Minibinder design against a ribonuclease P protein

The target was the protein component of ribonuclease P from Candidatus Collierbacteria. Its site comprised an exposed beta strand and a neighbouring hydrophobic patch bordered by helices and loops.

Target sequence: MLSKANRLSLKTDRFRIESEGGTLSSSFFTFLIAPRADISSPIRLTVLVSKKFLVKSSDRHQLKRRLTEILRLNLSKLPGGIDVILIPKRSLLGATTDQILADLIKILNTH

Starting minibinder, 77 residues: QPPPPIDVRIVAEEDEDGGVRYRIYAEGLNLNEFLELNWALQRAMRRARREGRRHISEAEARRVVREFLRRVRARRQ

The predicted pose of the binder on its target:
């Protein structure tokens, strides 16, 4: 589980992120990204898996747990100063952990 | 591997005040480039508000995006 400092709440933060930021697409994710007011602040993250994407609640929770663990273990490789909602694409469902991580680093790194 | 082609769309959406917000939908950008575009649009919107306008026009938003894309493409060459 992500530490409290790195957590977003969809209930309280989604509208603001949609209003202040935008959408960036990669091979495996649609990212909703907004800058944080204080650029020295840590990254905050959440994974959104919709009913449209996976009908069963247990499947959505399992995918969210898997992706959250990948993020947690690799926080040091991700930039600060942003809020990010990660929305998986269908292409992610056939991907290995290494492929998912490579996609995350490619997009959320400057190079 | 060459970078994927840049694709940036802006979409006008009504905000809660009856004004217009522009959402960015981007592919082919890295994070820093995406943030640069977001800041450029935010700066344009702040300028409009200082001039007494509630929003920028679609034409203004498109000019910001075109100018941004020109800079990014020049930097990548």
């Amino acid at each position: 589980m992500l530490s409290k400092a790195n957590r977003l709440s969809l209930k309280t933060d989604r509208f603001r992120i949609e209003s202040e930021g935008g959408t960036l697409s990669s091979s495996f994710f649609t990212f909703l990204i907004a800058p944080r007011a204080d650029i020295s602040s840590p990254i905050r993250l959440t994974v959104l898996v919709s009913k449209k994407f996976l009908v069963k609640s247990s499947d959505r929770h399992q995918l969210k747990r898997r992706l959250t663990e990948i993020l947690r273990l690799n926080l040091s490789k991700l930039p600060g100063g942003i809020d990010v909602i990660l929305i998986p694409k269908r292409s992610l469902l056939g991907a290995t952990t290494d492929q998912i991580l490579a996609d995350l680093i490619k997009i959320l790194n400057t190079h | 591997q060459p970078p994927p082609p840049i694709d940036v769309r802006i979409v006008a959406e009504e905000d809660e005040d009856g004004g217009v917000r522009y959402r960015i939908y981007a592919e082919g950008l890295n994070l820093n480039e995406f943030l640069e575009l977001n800041w450029a649009l935010q700066r344009a919107m702040r300028r409009a508000r200082r001039e007494g306008r509630r929003h920028i026009s679609e034409a203004e938003a498109r000019r910001v995006v075109r100018e941004f894309l020109r800079r990014v493409r020049a930097r990548r060459q």

Every structure and outcome here was computed rather than measured, with each effect judged by comparing predicted interfaces.

At the start, the binder's second strand paired with the target's strand, its Ile24 and Ala26 forming backbone hydrogen bonds along target Thr23 and Ser25. From the binder's first helix, Leu31 rested against target Ile33, Pro79, Ile82 and Leu108, while Phe34 covered target Gly22, Thr23, Leu24 and Ile33.

With Arg21 to Tyr in place on its second strand, the binder was predicted to roughly match the starting design. Arginine had hydrogen-bonded to the backbone of target Ser19, and tyrosine leaned against that residue instead, apparently an even trade. The swap was not kept.

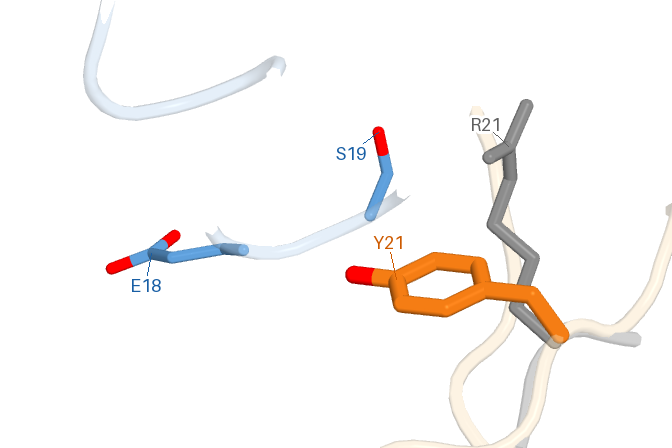
Binder Arg21 to Tyr beside target Glu18 and Ser19, with the old side chain gray, the new one orange and the target's residues blue. The close-ups each come from a single predicted structure, whose polar contacts are dashed; only those that persist from model to model count as bonds in the text.

For Asn38 to Gln, in the binder's first helix, the prediction was an improvement. Asparagine's hydrogen bond to the backbone of target Glu20 gave way to light contact with target Glu20, Gly21, Gly22, Ile33 and Pro35. Elsewhere, binder Asn32 gained a hydrogen bond to the backbone of target Thr110, and binder Arg23 lost its packing and salt bridge with target Glu18. The longer amide may have let the helix settle more comfortably. This mutant became the working design.

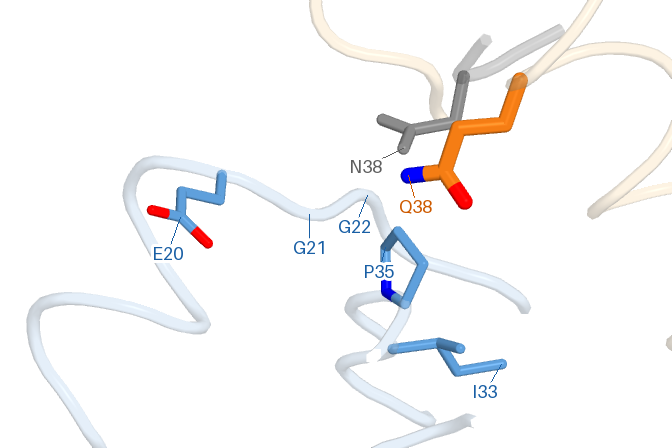
Binder Asn38 to Gln among target Glu20, Gly21, Gly22, Ile33 and Pro35.

Leu29 to Phe was tried in the binder loop between strand and helix; predicted binding dropped steeply. Leucine had only grazed target Leu24 and Ile107, yet the mutant could not be placed reliably on the target, leaving no new contacts to interpret. Leu29 stayed.

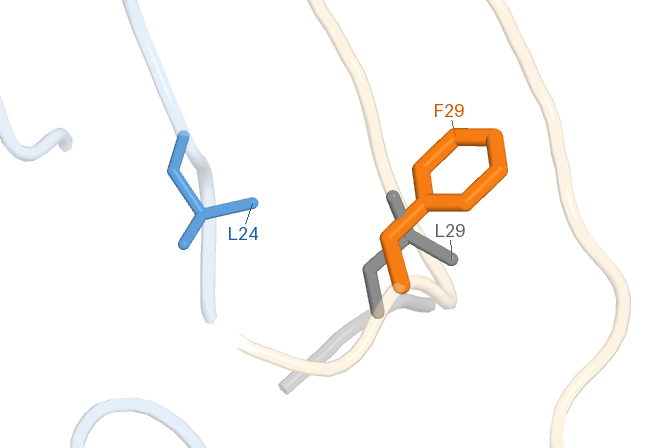
Binder Leu29 to Phe near target Leu24.

The binder carrying Ala26 to Asp and Leu35 to Phe was predicted to fall far short of the working design. Ala26 had paired with the backbone of target Thr23 and Ser25, while Leu35 had brushed target Ile33 and Ile82. No dependable binding arrangement emerged. Aspartate generally suits strands poorly and could have upset the pairing, but its effect was not separated from that of the bulkier helix residue.

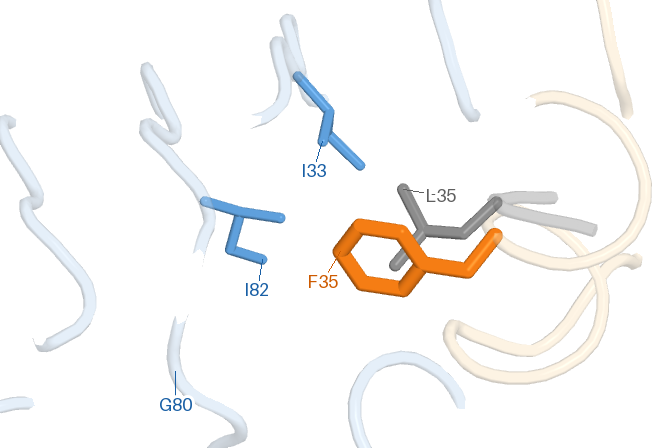
Binder Leu35 to Phe near target Ile33, Gly80 and Ile82, with the mutant laid onto the earlier design's pose.

Against the working design, the binder with Leu31 to Ile and Trp39 to Arg came out better in the prediction. Ile31 kept leucine's hydrophobic partners and its backbone hydrogen bond with target Ile107, and now packed against Ile107 as well. Farther along the helix, neither residue at binder position 39 held a consistent target contact, and binder Asn32 lost its bond and packing with target Thr110. A closer fit of isoleucine was plausible, though this mutant could not apportion the credit. Both swaps were carried forward.

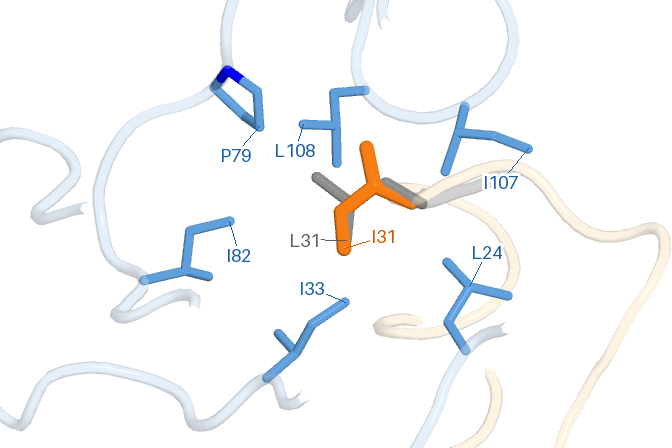
Binder Leu31 to Ile among target Leu24, Ile33, Pro79, Ile82, Ile107 and Leu108.

With Leu29 to Phe and Asn30 to Thr in its loop, the binder was predicted to underperform the working design. Phe29 remained as peripheral as leucine. Where Asn30 had skimmed the surface, Thr30 packed against target Ile107 and Asn109 and hydrogen-bonded to the latter's backbone. Binder Leu35 reached target Pro79, while binder Ile31 lost target Leu108. The added contacts evidently did not cover the cost, and the pair was dropped.

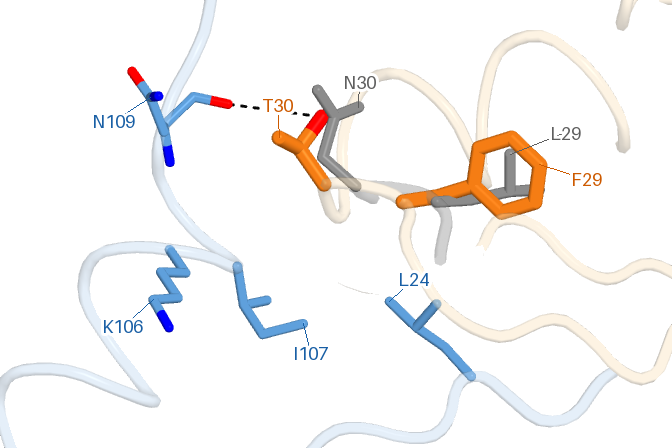
Binder Asn30 to Thr and Leu29 to Phe beside target Leu24, Lys106, Ile107 and Asn109.

The computed result for Arg23 to Phe, on the binder's second strand, was a large setback. In the working design, arginine hydrogen-bonded to the backbone of target Glu18, Ser19 and Gly21 and lay against Gly22. Phenylalanine merely rested on target Ser19. A target helix ends here, and such ends expose carbonyl oxygens, which probably explained the preference for a positively charged hydrogen-bond donor.

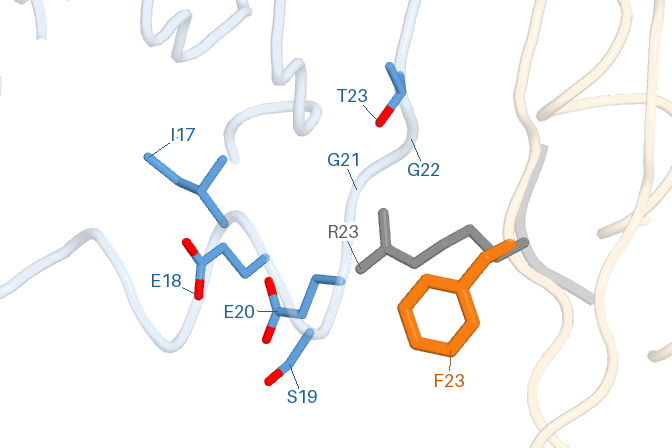
Binder Arg23 to Phe beside the target stretch from Ile17 to Thr23.

Leu29 to Phe was tried alone on the updated binder; modelled binding fell sharply. Either side chain only grazed target Leu24 and Ile107, but binder Arg23 lost its hydrogen bond to target Gly21. That distant loss suggested that the ring disturbed how the loop and adjoining strand sat.

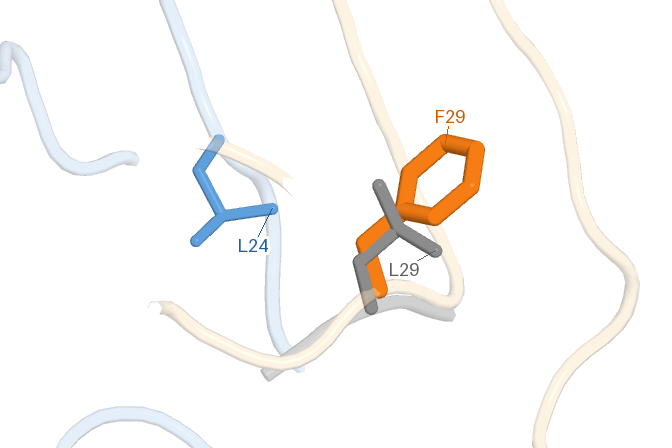
Binder Leu29 to Phe next to target Leu24.

The mutant carrying Arg23 to Phe and Ile24 to Leu trailed the working design in predicted binding. Binder Leu24 preserved the backbone pairing with target Thr23, but Phe23 replaced arginine's hydrogen bonds with only a glancing contact to target Glu18. The decline was milder than with Phe23 alone, for reasons the contacts did not reveal.

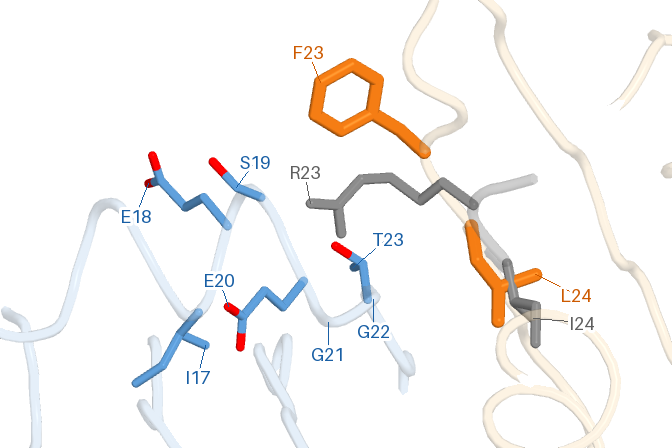
Binder Arg23 to Phe and Ile24 to Leu along target Ile17 to Thr23.

Set against the working design, the binder with Arg23 to Phe and Asn32 to His was computed to be worse. Phe23 again scarcely reached target Glu18. Asn32 had lightly met target Asn109 and Thr110, whereas His32 packed against and hydrogen-bonded to target Asn109 and His111; binder Ile31 meanwhile lost target Pro79. Histidine may have softened the loss of arginine, but the pair was not kept.

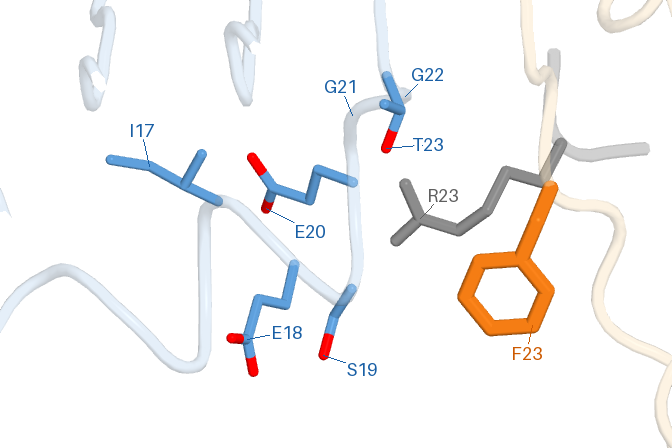
Binder Arg23 to Phe near target residues including Glu18, Ser19, Gly21 and Gly22.

With Glu27 to Leu on its second strand, the binder was expected to bind less well than the working design. Both side chains lay against target Ser25, so the contacts did not explain the decline. A hydrophobic residue may simply have been a poor match for this polar spot.

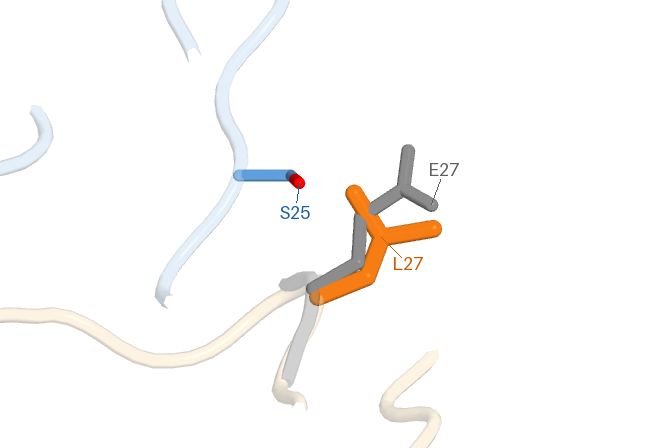
Binder Glu27 to Leu beside target Ser25.

For Asn30 to Thr together with Asn32 to His, the predicted outcome was an improvement. Binder Thr30, like asparagine, made only light contacts around target Leu24, Lys106 and Ile107. Binder His32 went well beyond asparagine's loose touch, hydrogen-bonding to the backbone of target Lys77 and packing against Leu78, Pro79 and Thr110. Binder Ile31 traded packing with target Ile107 and Leu108 for Leu78, and binder Leu35 gained target Pro79. A ring able both to pack and to hydrogen-bond seemed suited to this target loop, although neither swap was tested alone. Both entered the working design.

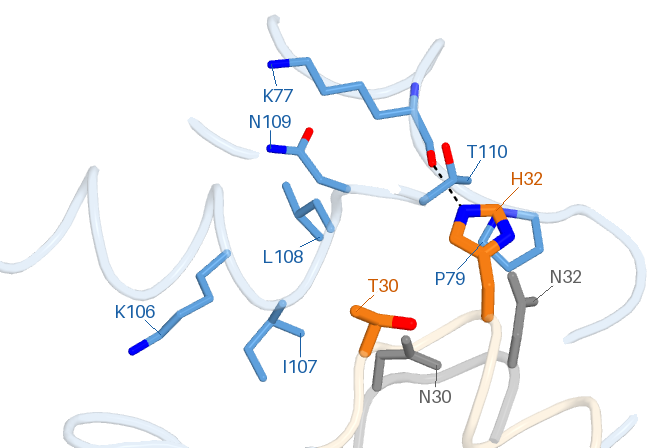
Binder Asn32 to His and Asn30 to Thr near target Lys77, Pro79 and Lys106 to Thr110.

Leu35 to Tyr and Arg39 to Tyr were tried together in the binder's helix; predicted binding dropped heavily. Leu35 had packed against target Pro79 and Ile82, whereas Tyr35 met target Ile33, Pro35 and Ile82. Tyr39 lost arginine's faint contacts with target Ile39, Gly80 and Gly81. Binder Ile31 regained target Leu108 but left Leu78 and Pro79, and binder His32 lost its bond to target Lys77. The added bulk may have levered the helix away from that loop.

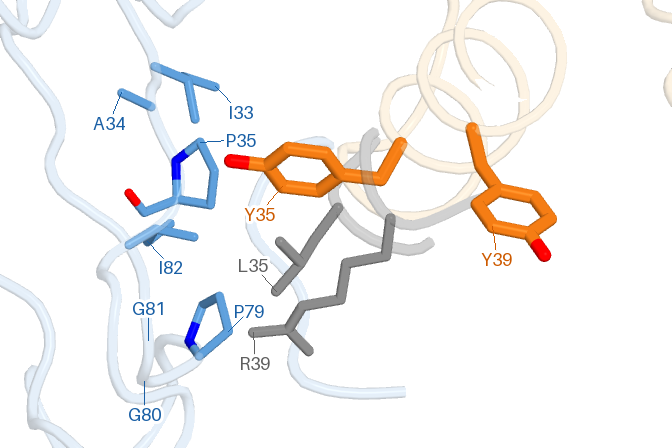
Binder Leu35 to Tyr and Arg39 to Tyr near target Ile33 to Pro35 and Pro79 to Ile82.

A binder carrying Gly28 to Ser and Gln38 to Met lagged far behind the working design in modelled binding. By this stage Gln38 hydrogen-bonded to the backbone of target Ile33 and lay against target Pro35. Methionine packed against target Gly21 and Pro35 without replacing that bond, while loop residue Ser28, like glycine, just brushed target Ser25. Binder Arg23 lost its bonds to target Ser19 and Gly21, and binder Ile31 lost target Leu78. Either the missing amide or a less flexible loop could have been responsible.

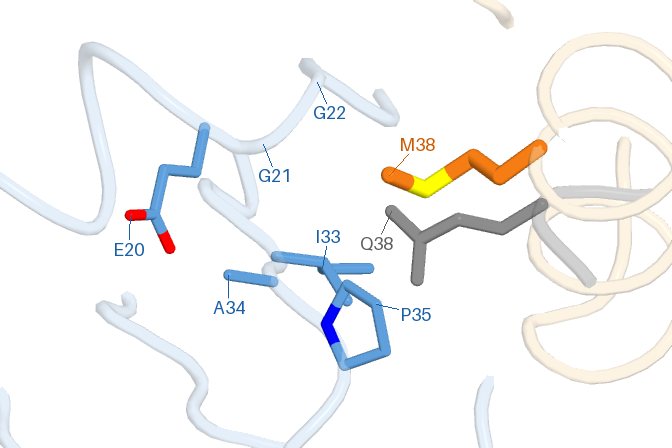
Binder Gln38 to Met among target Glu20 to Gly22 and Ile33 to Pro35.

Compared with the current working design, Leu29 to Phe was predicted to be far worse. This time the ring did pack against target Leu24, and binder Arg21 gained packing with target Ser19. However, binder Arg23 lost its bond to that serine, binder Ile31 lost target Leu78, and binder His32 lost its bond to target Lys77. Accommodating the ring apparently cost contacts on both sides of the loop.

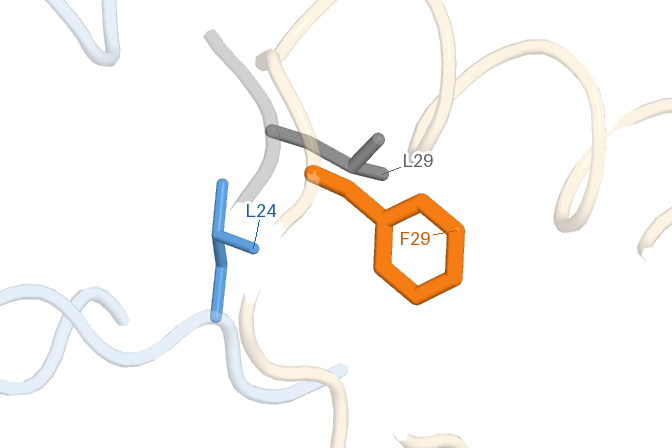
Binder Leu29 to Phe alongside target Leu24.

With Ile24 to Leu in place, the binder appeared about level with the working design in predicted binding. Its hydrogen bonding to target Thr23 ran through the backbone and persisted, which probably made the choice between these similar side chains unimportant. Ile24 was retained.

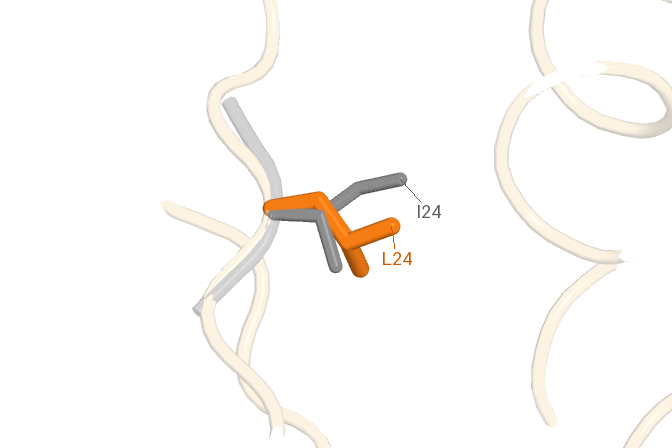
Binder Ile24 to Leu, with no target residue close enough to be drawn.

The reversal of Ile31 to Leu amounted to a predicted setback. Leucine kept the backbone bond with target Ile107 and the packing with target Ile33, Pro79 and Ile82, but exchanged Leu78 for Leu108. Binder His32 lost its bond to target Lys77, and binder Leu35 lost target Pro79. This isolated a benefit of isoleucine in this setting, perhaps because branching nearer the backbone positioned the neighbouring helix residues better.

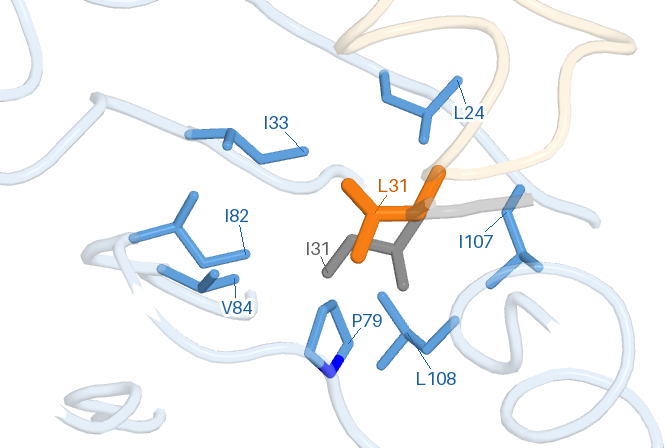
Binder Ile31 to Leu among target Leu24, Ile33, Pro79, Ile82, Val84, Ile107 and Leu108.

Glu27 to Arg was tried on the binder's strand; computed binding held about steady. Glutamate's packing with target Ser25 disappeared, and arginine sat near the similarly charged target Lys89. Any repulsion seemed to cost little, possibly because the long side chains could stay solvated. The working design kept Glu27.

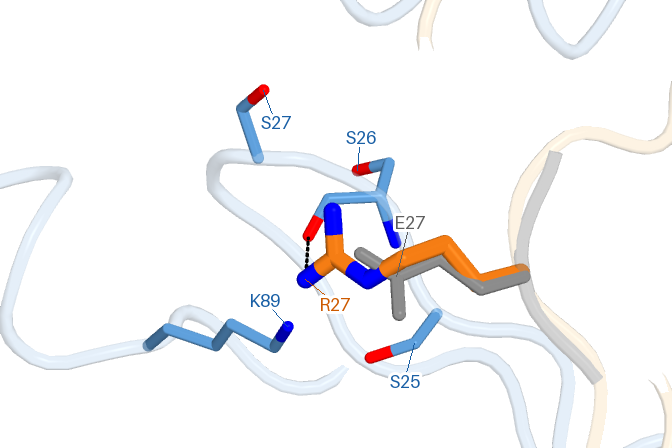
Binder Glu27 to Arg near target Ser25, Ser26, Ser27 and Lys89.

The binder carrying Phe34 to Leu and Gln38 to Glu was predicted to bind far less well than the working design, and it sat differently on the target. Phe34 had covered target Gly22 to Leu24 and Ile33, whereas Leu34 only skimmed target Thr97. Glu38 left target Ile33 and Pro35 for a hydrogen bond with target Gln62 and a salt bridge with target Arg66. Shrinking the hydrophobic cover, or replacing an amide with a charged group that cannot donate hydrogen bonds, could each have undermined the original arrangement.

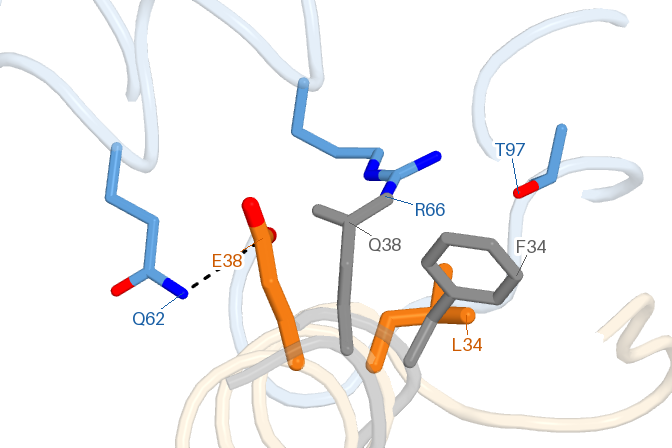
Binder Gln38 to Glu and Phe34 to Leu near target Gln62, Arg66 and Thr97, with the old binder laid onto the new pose.

The best design overall combined Asn30 to Thr, Leu31 to Ile, Asn32 to His, Asn38 to Gln and Trp39 to Arg. It was predicted to bind far better than the starting design, and its interface was modelled with confidence.

Final sequence: QPPPPIDVRIVAEEDEDGGVRYRIYAEGLTIHEFLELQRALQRAMRRARREGRRHISEAEARRVVREFLRRVRARRQ

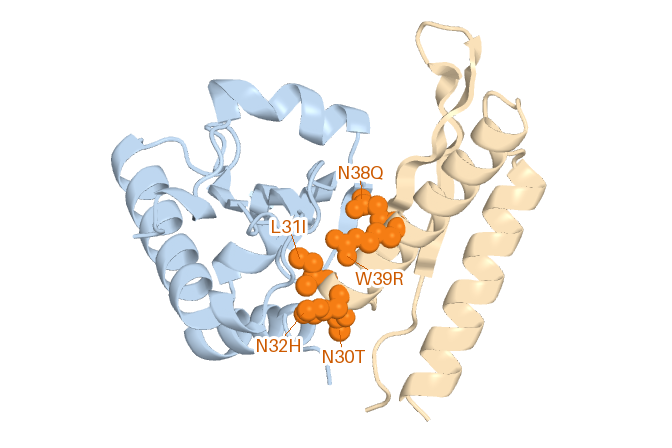
The whole final complex, with the target pale blue, the binder pale orange and the side chains that differ from the start as orange spheres.

The predictions favored a binder that paired a strand with target Thr23 and Ser25 and laid a helix across the adjacent hydrophobic patch. On the strand, binder positions 24 and 26 supplied the backbone pairing, with Ile or Leu accepted at 24 and Ala retained at 26. Binder Arg23 donated hydrogen bonds to the target backbone around Glu18 to Gly21. Binder position 21 tolerated Arg or Tyr, and position 27 accepted either charge.

On the binder's helix, the favored combination was a beta-branched Ile31 against target Ile33, Leu78, Pro79 and Ile82, supported by aromatic Phe34 and aliphatic Leu35. At its margins, binder His32 and Gln38 both packed and hydrogen-bonded, reaching the backbone of target Lys77 and Ile33 respectively. Binder Thr30 and Arg39 were carried along without being tested singly.

The predictions argued against Phe at binder positions 23 and 29, Leu at 27 and a return to Leu at 31. The pairs Asp26 with Phe35, Tyr35 with Tyr39, Ser28 with Met38, and Leu34 with Glu38 were strongly disfavored, though their members were not separated. Overall, the predictions favored closely fitting hydrophobic side chains flanked by hydrogen-bond donors to the target's backbone, with no extra bulk at position 29 of the connecting loop.